Side-chain changes in a minibinder against a DUF3126 protein

This site asks a binder to cover exposed hydrophobic side chains while accommodating charges of both signs close beside them. Burying a nonpolar surface is usually favorable, but stripping water from a neighboring charge is costly unless it gains a partner. The target was a DUF3126 domain-containing protein from Hyphomicrobiales, and the binder was a helical minibinder of 90 residues. All structures and outcomes here are computed predictions, untested by experiment.

Target sequence: MPPAQLRGRRFSGKATPSQPAQEDPLDKTELRKLQGFLQEAFGNEGIKVTQGKRNPEDADVHFGQRQIGTISVDDEDGDRSFAFEMAIPVERPVLQDYLRRLFETDKLKIVARAKKTDSVELNHGDDFLGIISADDPKGKSFTLQMAILDFDLEAF

Starting binder: SLKEKMEELELRIKKLVAKYLKEEVKKIKKKRGGKKVSRKELVKILRKVFGKAFREVWKNEDLDEEIDMKIRKNGLKLALEVVDEVDKSQ

The two are predicted to dock like this:
């Protein structure tokens, strides 16, 4: 009940029998495995994953001193999975070069999509990583979205 | 319906993943004298072949980005079943 309790603040609180349960926060084991996965996926050991400072249910992803994105938990299908999101503050023509410089690798590739002009695929070598979509019709910036499943973490 | 379309696409992706994963496993086993490909190796190969299978299925589709990501997530979950099948069949 937002007006009586929080007056436009957060509506979530302790779960009650009449409310949906909240997602379990990321634990230390998951954080380490997500870090290992992202390091291998991007070919960069400088990527760090830590518990989210603003939202402890999420993770912050850093490269050096720069926070580059966030990981959230996704329990939509009853299976625990994770979504990595990263803002990319450049236009389409320089996407590949920007990402290669950011992660210090020449293995990242932008792959055009046959019917879509507002999104591209991101690969590391031949390995699909995620979708990069324009944030607006002008294409001034993009967002990377990458799904990470439990089986991806088995090796870490 | 959209749900039925998504399920159809996800199953088509699974079929292509099965085809491509078996082809990759055959190539690797030939290079190593028939030695089995480990489950860990199969999971790594899965990501490679999934991208190829998804692009083939998706080339004629123009669906919303949210639906795209959901089909990729569900398709990867189904593709894990293929890894189990290939691992068992070795």
């Amino acid at each position: 009940m937002p007006p009586a309790q929080l007056r436009g603040r957060r509506f979530s609180g302790k779960a009650t029998p009449s409310q949906p349960a909240q997602e379990d926060p990321l634990d230390k084991t998951e954080l380490r495995k997500l870090q290992g996965f992202l390091q291998e996926a991007f070919g960069n050991e400088g990527i760090k994953v830590t518990q989210g400072k603003r939202n402890p249910e999420d993770a912050d992803v850093h490269f050096g001193q720069r926070q580059i994105g966030t990981i959230s938990v996704d329990d939509e299908d009853g299976d625990r999975s994770f979504a990595f999101e990263m803002a990319i503050p450049v236009e389409r023509p320089v996407l590949q070069d920007y990402l290669r410089r950011l992660f210090e690798t020449d293995k990242l590739k932008i792959v055009a999509r046959a019917k879509k002009t507002d999104s591209v695929e991101l690969n590391h070598g031949d390995d699909f990583l995620g979708i990069i979509s324009a944030d607006d019709p002008k294409g001034k910036s993009f967002t990377l979205q990458m799904a990470i499943l439990d089986f991806d973490l088995e090796a870490f | 319906s959209l749900k039925e379309k998504m399920e159809e696409l996800e199953l088509r992706i699974k079929k292509l993943v099965a085809k491509y994963l078996k082809e990759e496993v055959k190539k690797i086993k030939k290079k190593r004298g028939g030695k089995k490909v480990s489950r860990k190796e199969l999971v790594k190969i899965l990501r490679k072949v999934f991208g190829k299978a998804f692009r083939e299925v998706w080339k004629n589709e123009d669906l919303d980005e949210e639906i795209d990501m959901k089909i990729r997530k569900n398709g990867l979950k189904l593709a894990l079943e293929v890894v189990d099948e290939v691992d068992k069949s070795q």

In the starting model, the binder's second and third helices lay against target strands bearing E121, F128 and I131, their nearby loops, and a helical stretch bearing F151, D152 and E154. Each variant was made from the best design so far, the baseline, and compared with it. Below, residues belong to the binder unless identified as the target's.

The first change was L to F at position 80, in the third helix, where leucine rested against target F151. The bottom line was poorer predicted binding, and leucine stayed. The variant could not be placed reliably on the target, so its contacts are unknown. A rigid aromatic ring may have been too bulky for the space.

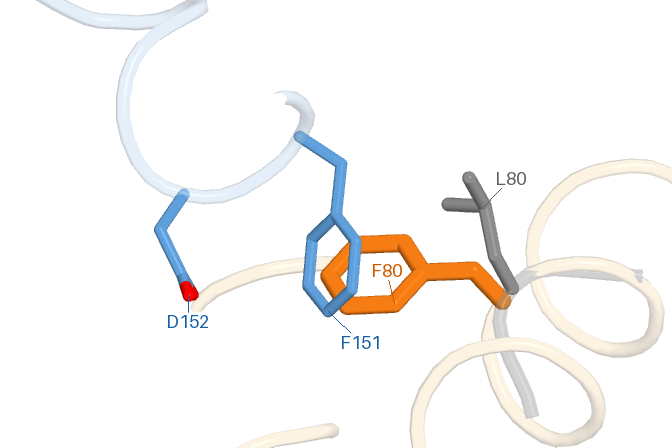
L to F at position 80, overlaid on the baseline pose near target F151 and D152, with the old side chain gray, the new one orange and target residues blue. Here and below, any dashes link polar atoms that lie close in one sampled model; the text counts only contacts that most of the models share.

L to M at position 80 altered the same contact with target F151. This variant was predicted to bind about as well as the baseline and was not kept. Methionine still lay against the ring, suggesting that a flexible hydrophobic chain of similar volume could stand in for leucine.

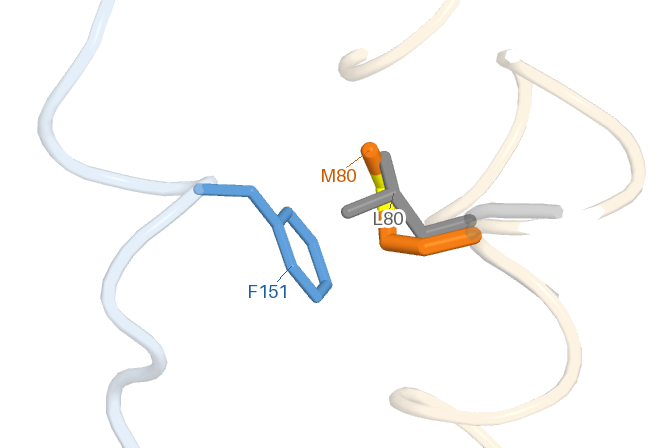
L to M at position 80, beside target F151.

One turn back along the helix, K to Q at position 77 replaced a lysine that lay against target D79 and formed a salt bridge with it. If adopted, the change would have roughly matched the baseline in predicted binding, so lysine remained. Glutamine leaned on target L149 instead. Either the exposed ion pair was worth little or the new packing offset its loss.

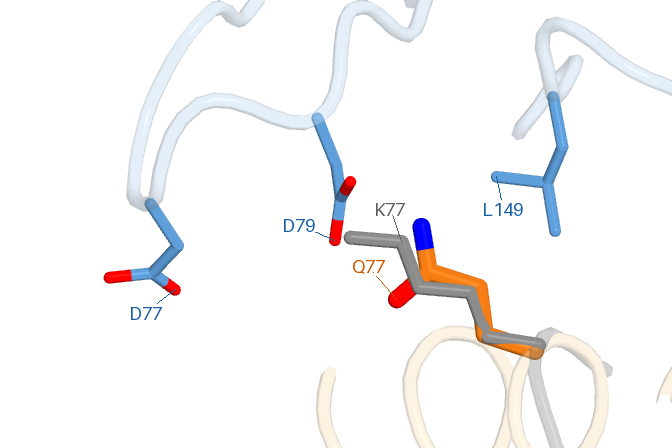
K to Q at position 77, with target D77, D79 and L149.

K to R at position 77 put a different cation in place of that partner of target D79. The binder bearing arginine was predicted to engage the target about as tightly as the baseline, which stood. Arginine hydrogen-bonded to the backbone of target D79 and packed against both that residue and target L149. The position appeared to accept several long polar side chains.

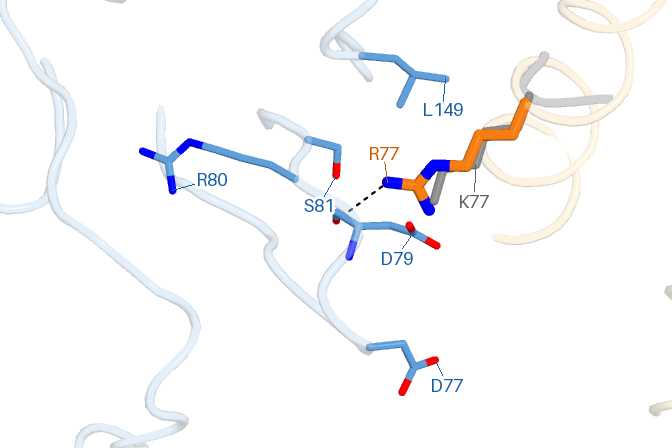
K to R at position 77, with target D77, D79, S81 and L149.

In the second helix, R to H at position 47 replaced an arginine that paired with target D152 and hydrogen-bonded to the backbone of target A147. The computed verdict was neutral for binding, and arginine was retained. Histidine made a hydrogen bond to target D152, which may have been an adequate substitute.

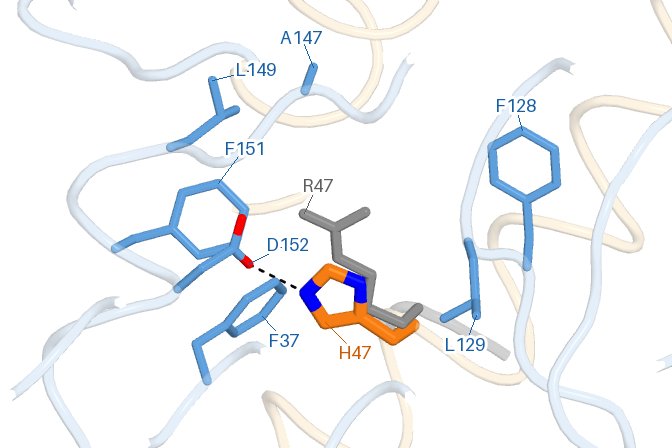
R to H at position 47, with target residues including A147, F151 and D152.

R to N at position 39, earlier in that helix, removed the arginine paired with target E154. Introducing it decreased predicted affinity, and it was dropped. No dependable bound arrangement emerged, so I can only infer that a short, neutral amide lacked the reach or charge to hold the glutamate.

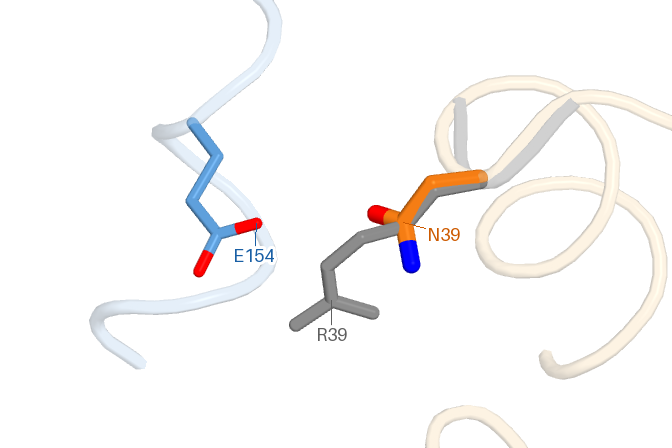
R to N at position 39, overlaid on the baseline pose beside target E154.

E to D at position 65 shortened an acid in the third helix. The glutamate had paired with target K116 and hydrogen-bonded to target S119, close to the like charge of target D118. The upshot was greatly improved predicted binding, and this became the baseline. Aspartate kept those neighbors and added a salt bridge to target R113, a hydrogen bond to target S133 and packing against target I131. The shorter chain probably seated its carboxylate better among these partners, outweighing contacts lost at binder D62, M69 and R72.

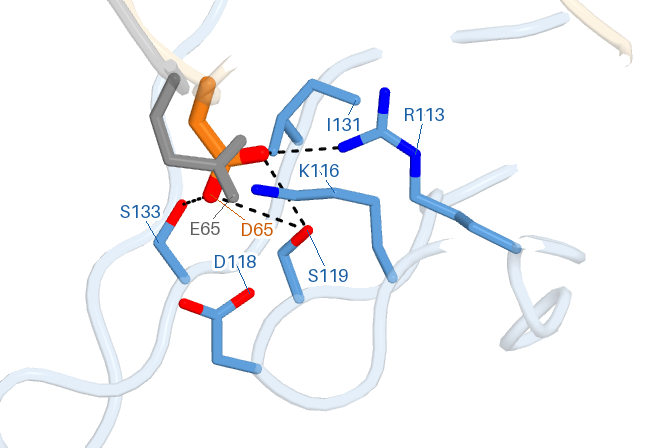
E to D at position 65, with target R113, K116, D118, S119, I131 and S133.

V to I at position 43 added one carbon to a second-helix residue touching target F151. As a variant of the D65 baseline, it was predicted to be a much stronger binder and was carried forward. Isoleucine kept that contact and also reached target E154, plausibly filling a small gap against the target helix.

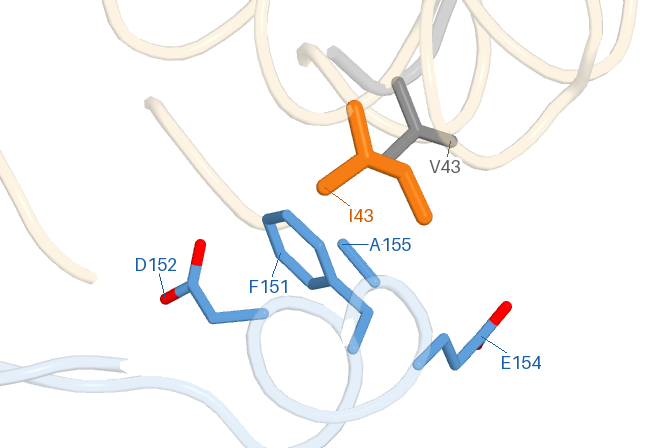
V to I at position 43, with target F151, D152, E154 and A155.

W to M at position 58 replaced a second-helix tryptophan that only grazed target R113. Had the change gone ahead, it would have given a weaker predicted binder, so the baseline held. Methionine found no lasting target contact. R55 gained a salt bridge to target E121, while D68 and M69 lost packing against target I131 and A147, respectively. The large ring may have helped position its neighbors.

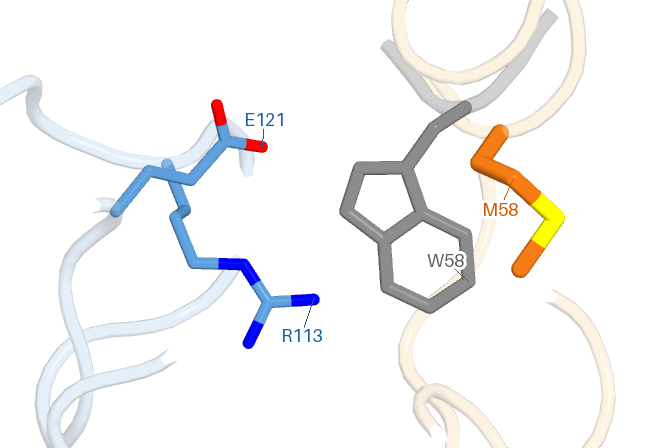
W to M at position 58, with target R113 and E121.

L to V at position 80 shortened the side chain resting on target F151. The binder bearing valine was modelled as engaging the target less tightly, and it was set aside. The contact survived, so the explanation is uncertain, but valine has less reach than leucine or methionine and is less comfortable in a helix.

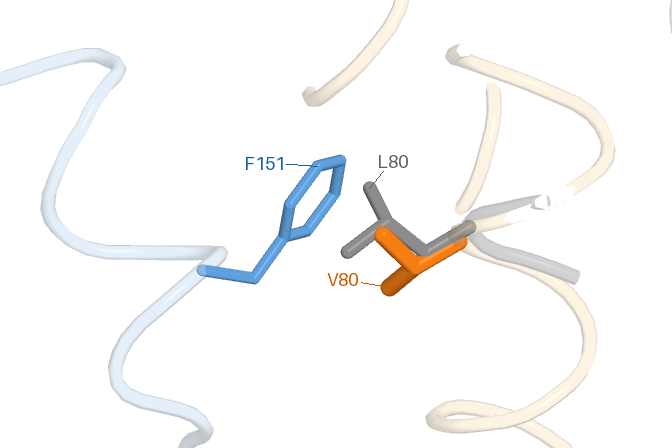
L to V at position 80, beside target F151.

R to K at position 47 kept the charge of the arginine linking target D152 and the backbone of target A147. The predicted verdict was strongly destabilizing for binding, and arginine stayed. Lysine preserved only the salt bridge. I43 and K44 lost packing against target E154 and A155, respectively, although K70 gained an ion pair with target E76. Histidine had also lacked the backbone bond, so that loss alone cannot explain the result. Perhaps a flat hydrogen-bonding group mattered more than charge.

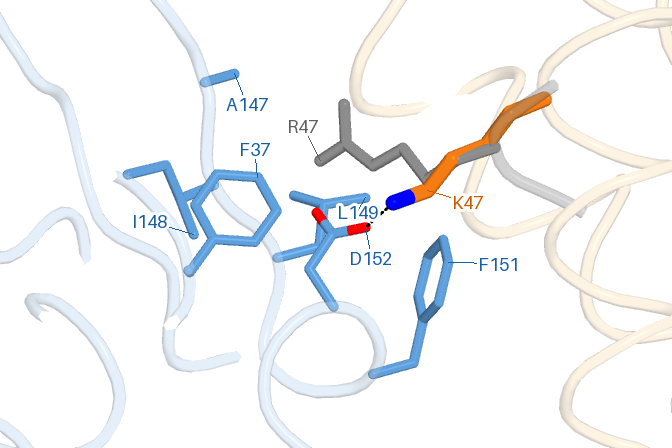
R to K at position 47, with target residues including F37, A147 and D152.

K to A at position 73 truncated a third-helix lysine that paired with target D74, hydrogen-bonded to target S81 and lay against target L149. Introducing alanine left predicted affinity essentially unchanged, and it was not adopted. It merely brushed target L149, while D65 lost its salt bridge to target K116 and moved clear of target D118. The lysine's polar bonds may have done little more than repay the cost of shedding water.

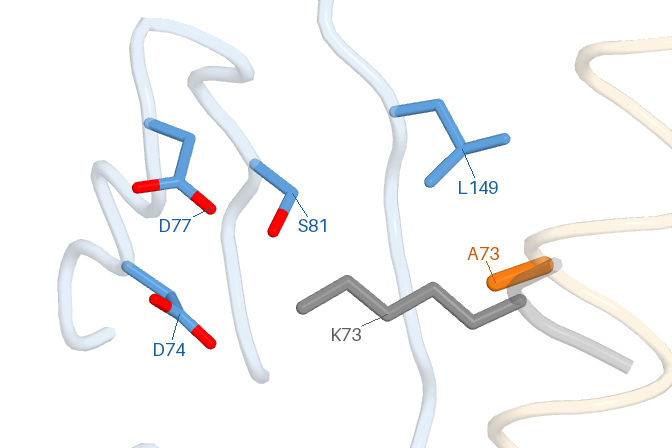
K to A at position 73, with target D74, D77, S81 and L149.

Next door, R to W at position 72 replaced an arginine that paired with target E121 and rested on target F128. The net result was poorer predicted binding, leaving the baseline in place. Tryptophan packed against target F128 and A147, R55 took up the salt bridge, and D68 lost contact with target I131. Despite added packing by R47 and F54, the bulky ring may have kept the helix from seating well.

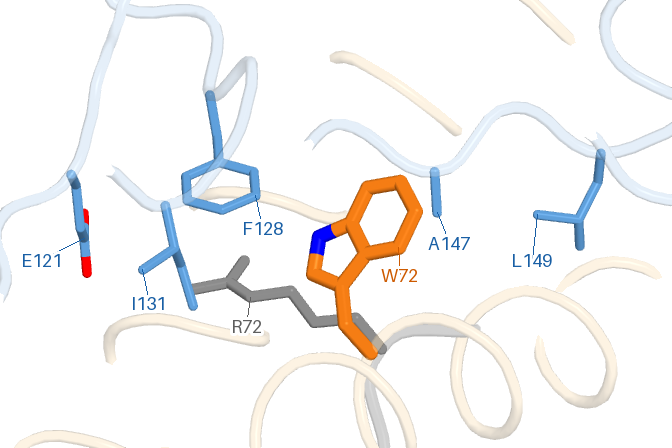
R to W at position 72, with target E121, F128, I131 and A147.

L to K at position 63 put a charge in the loop between the two helices, where leucine had only skimmed target K116. The variant was predicted to be about as effective a binder as the baseline and was not kept. Lysine made glancing contact with target R113 and K116, and D68 came near the like charge of target E121. The side chain was probably too peripheral to matter much.

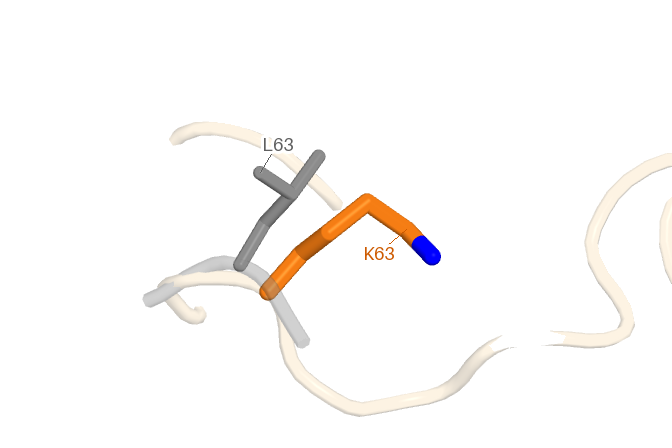
L to K at position 63, with no target residue near enough to be drawn.

D to I at position 65 removed the carboxylate held among target R113, K116, S119 and S133. If adopted, it would have fallen far short of the baseline in predicted binding, so aspartate remained. Isoleucine retained only the packing against target I131, and contacts gained by R55, D62 and M69 did not compensate. This polar cluster seemed to need a hydrogen-bond acceptor or negative charge.

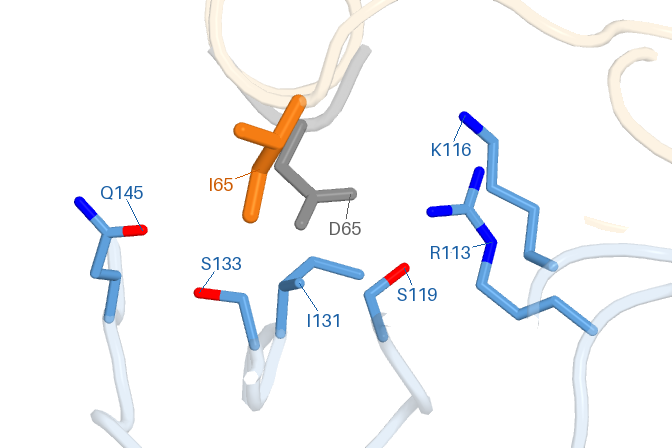
D to I at position 65, with target R113, K116, S119, I131 and S133.

R to Q at position 55 replaced a second-helix arginine in loose contact with target E121, N123, D126 and F128. The binder bearing glutamine was expected to hold the target about as tightly as the baseline, which was retained. Glutamine hydrogen-bonded to target E121, suggesting that a neutral polar group sufficed there.

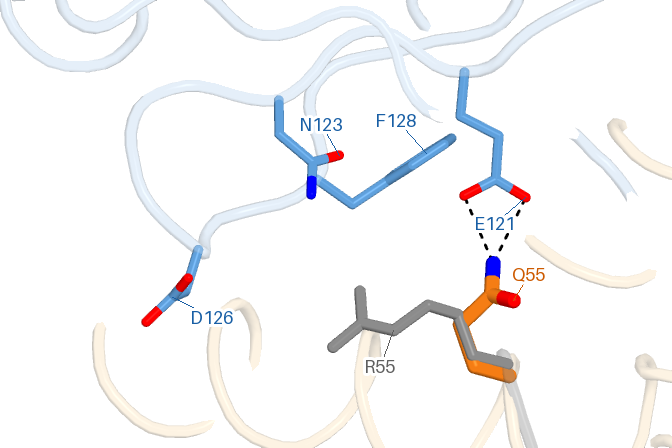
R to Q at position 55, with target E121, N123, D126 and F128.

R to V at position 72 put a small hydrophobic residue in place of the arginine contacting target E121 and F128. The computed verdict was strongly stabilizing for binding, and the variant became the baseline. Valine gave up the salt bridge and packed against target F128 and I131, while R47 gained hydrogen bonds to the backbone of target F128 and L129. K40, I43 and K44 lost contacts with target A155, E154 and E40, respectively. Given the tryptophan result, a compact side chain probably let the binder settle closer to the strands.

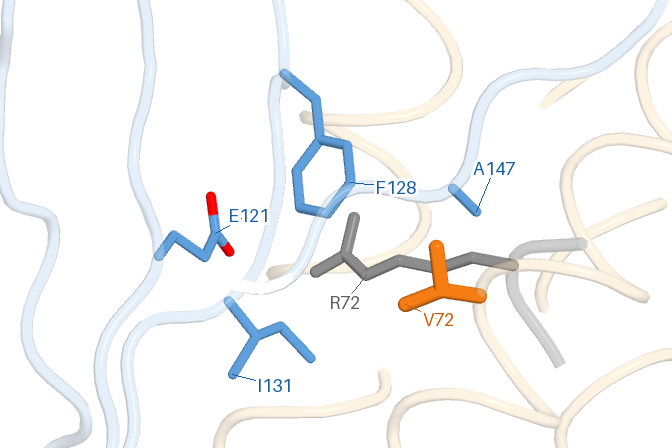
R to V at position 72, with target E121, F128, I131 and A147.

That design was the best overall, with predicted binding far better than the start. It combined E to D at position 65, V to I at position 43 and R to V at position 72.

Final binder: SLKEKMEELELRIKKLVAKYLKEEVKKIKKKRGGKKVSRKELIKILRKVFGKAFREVWKNEDLDDEIDMKIVKNGLKLALEVVDEVDKSQ

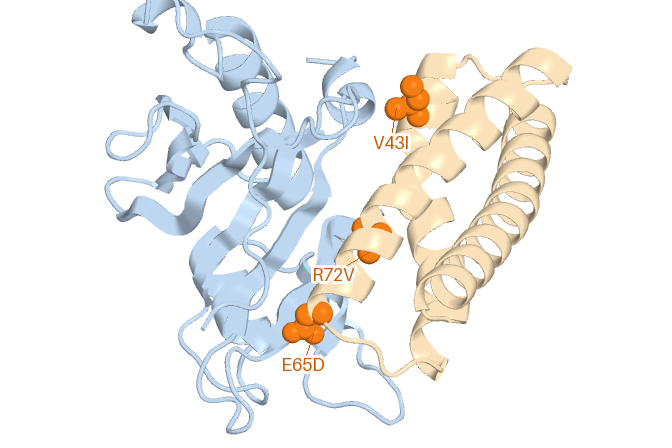
The whole final complex, with the target pale blue, the binder pale orange and side chains that differ from the start as orange spheres.

Taken together, the predictions favor carefully sized hydrophobic residues on two patches. Against target F128 and I131, that means valine at position 72 in preference to arginine or tryptophan, with F50, F54, W58 and M69 covering the surrounding surface. Around target F151, it means leucine or methionine at position 80, alongside L46 and L76. Isoleucine was favored at position 43, although it was no longer a prominent contact in the final model.

Among polar positions, the predictions favor arginine at 39 facing target E154, arginine or histidine at 47 facing target D152, and aspartate at 65, whose clear partner in the final model was target S133. Positions 55, 63, 73 and 77 tolerated the changes tried, so a modelled salt bridge need not mark an essential residue. The choices they argue against are asparagine at 39, lysine at 47, methionine at 58, isoleucine at 65, a bulky ring at 72 or 80, and valine at 80.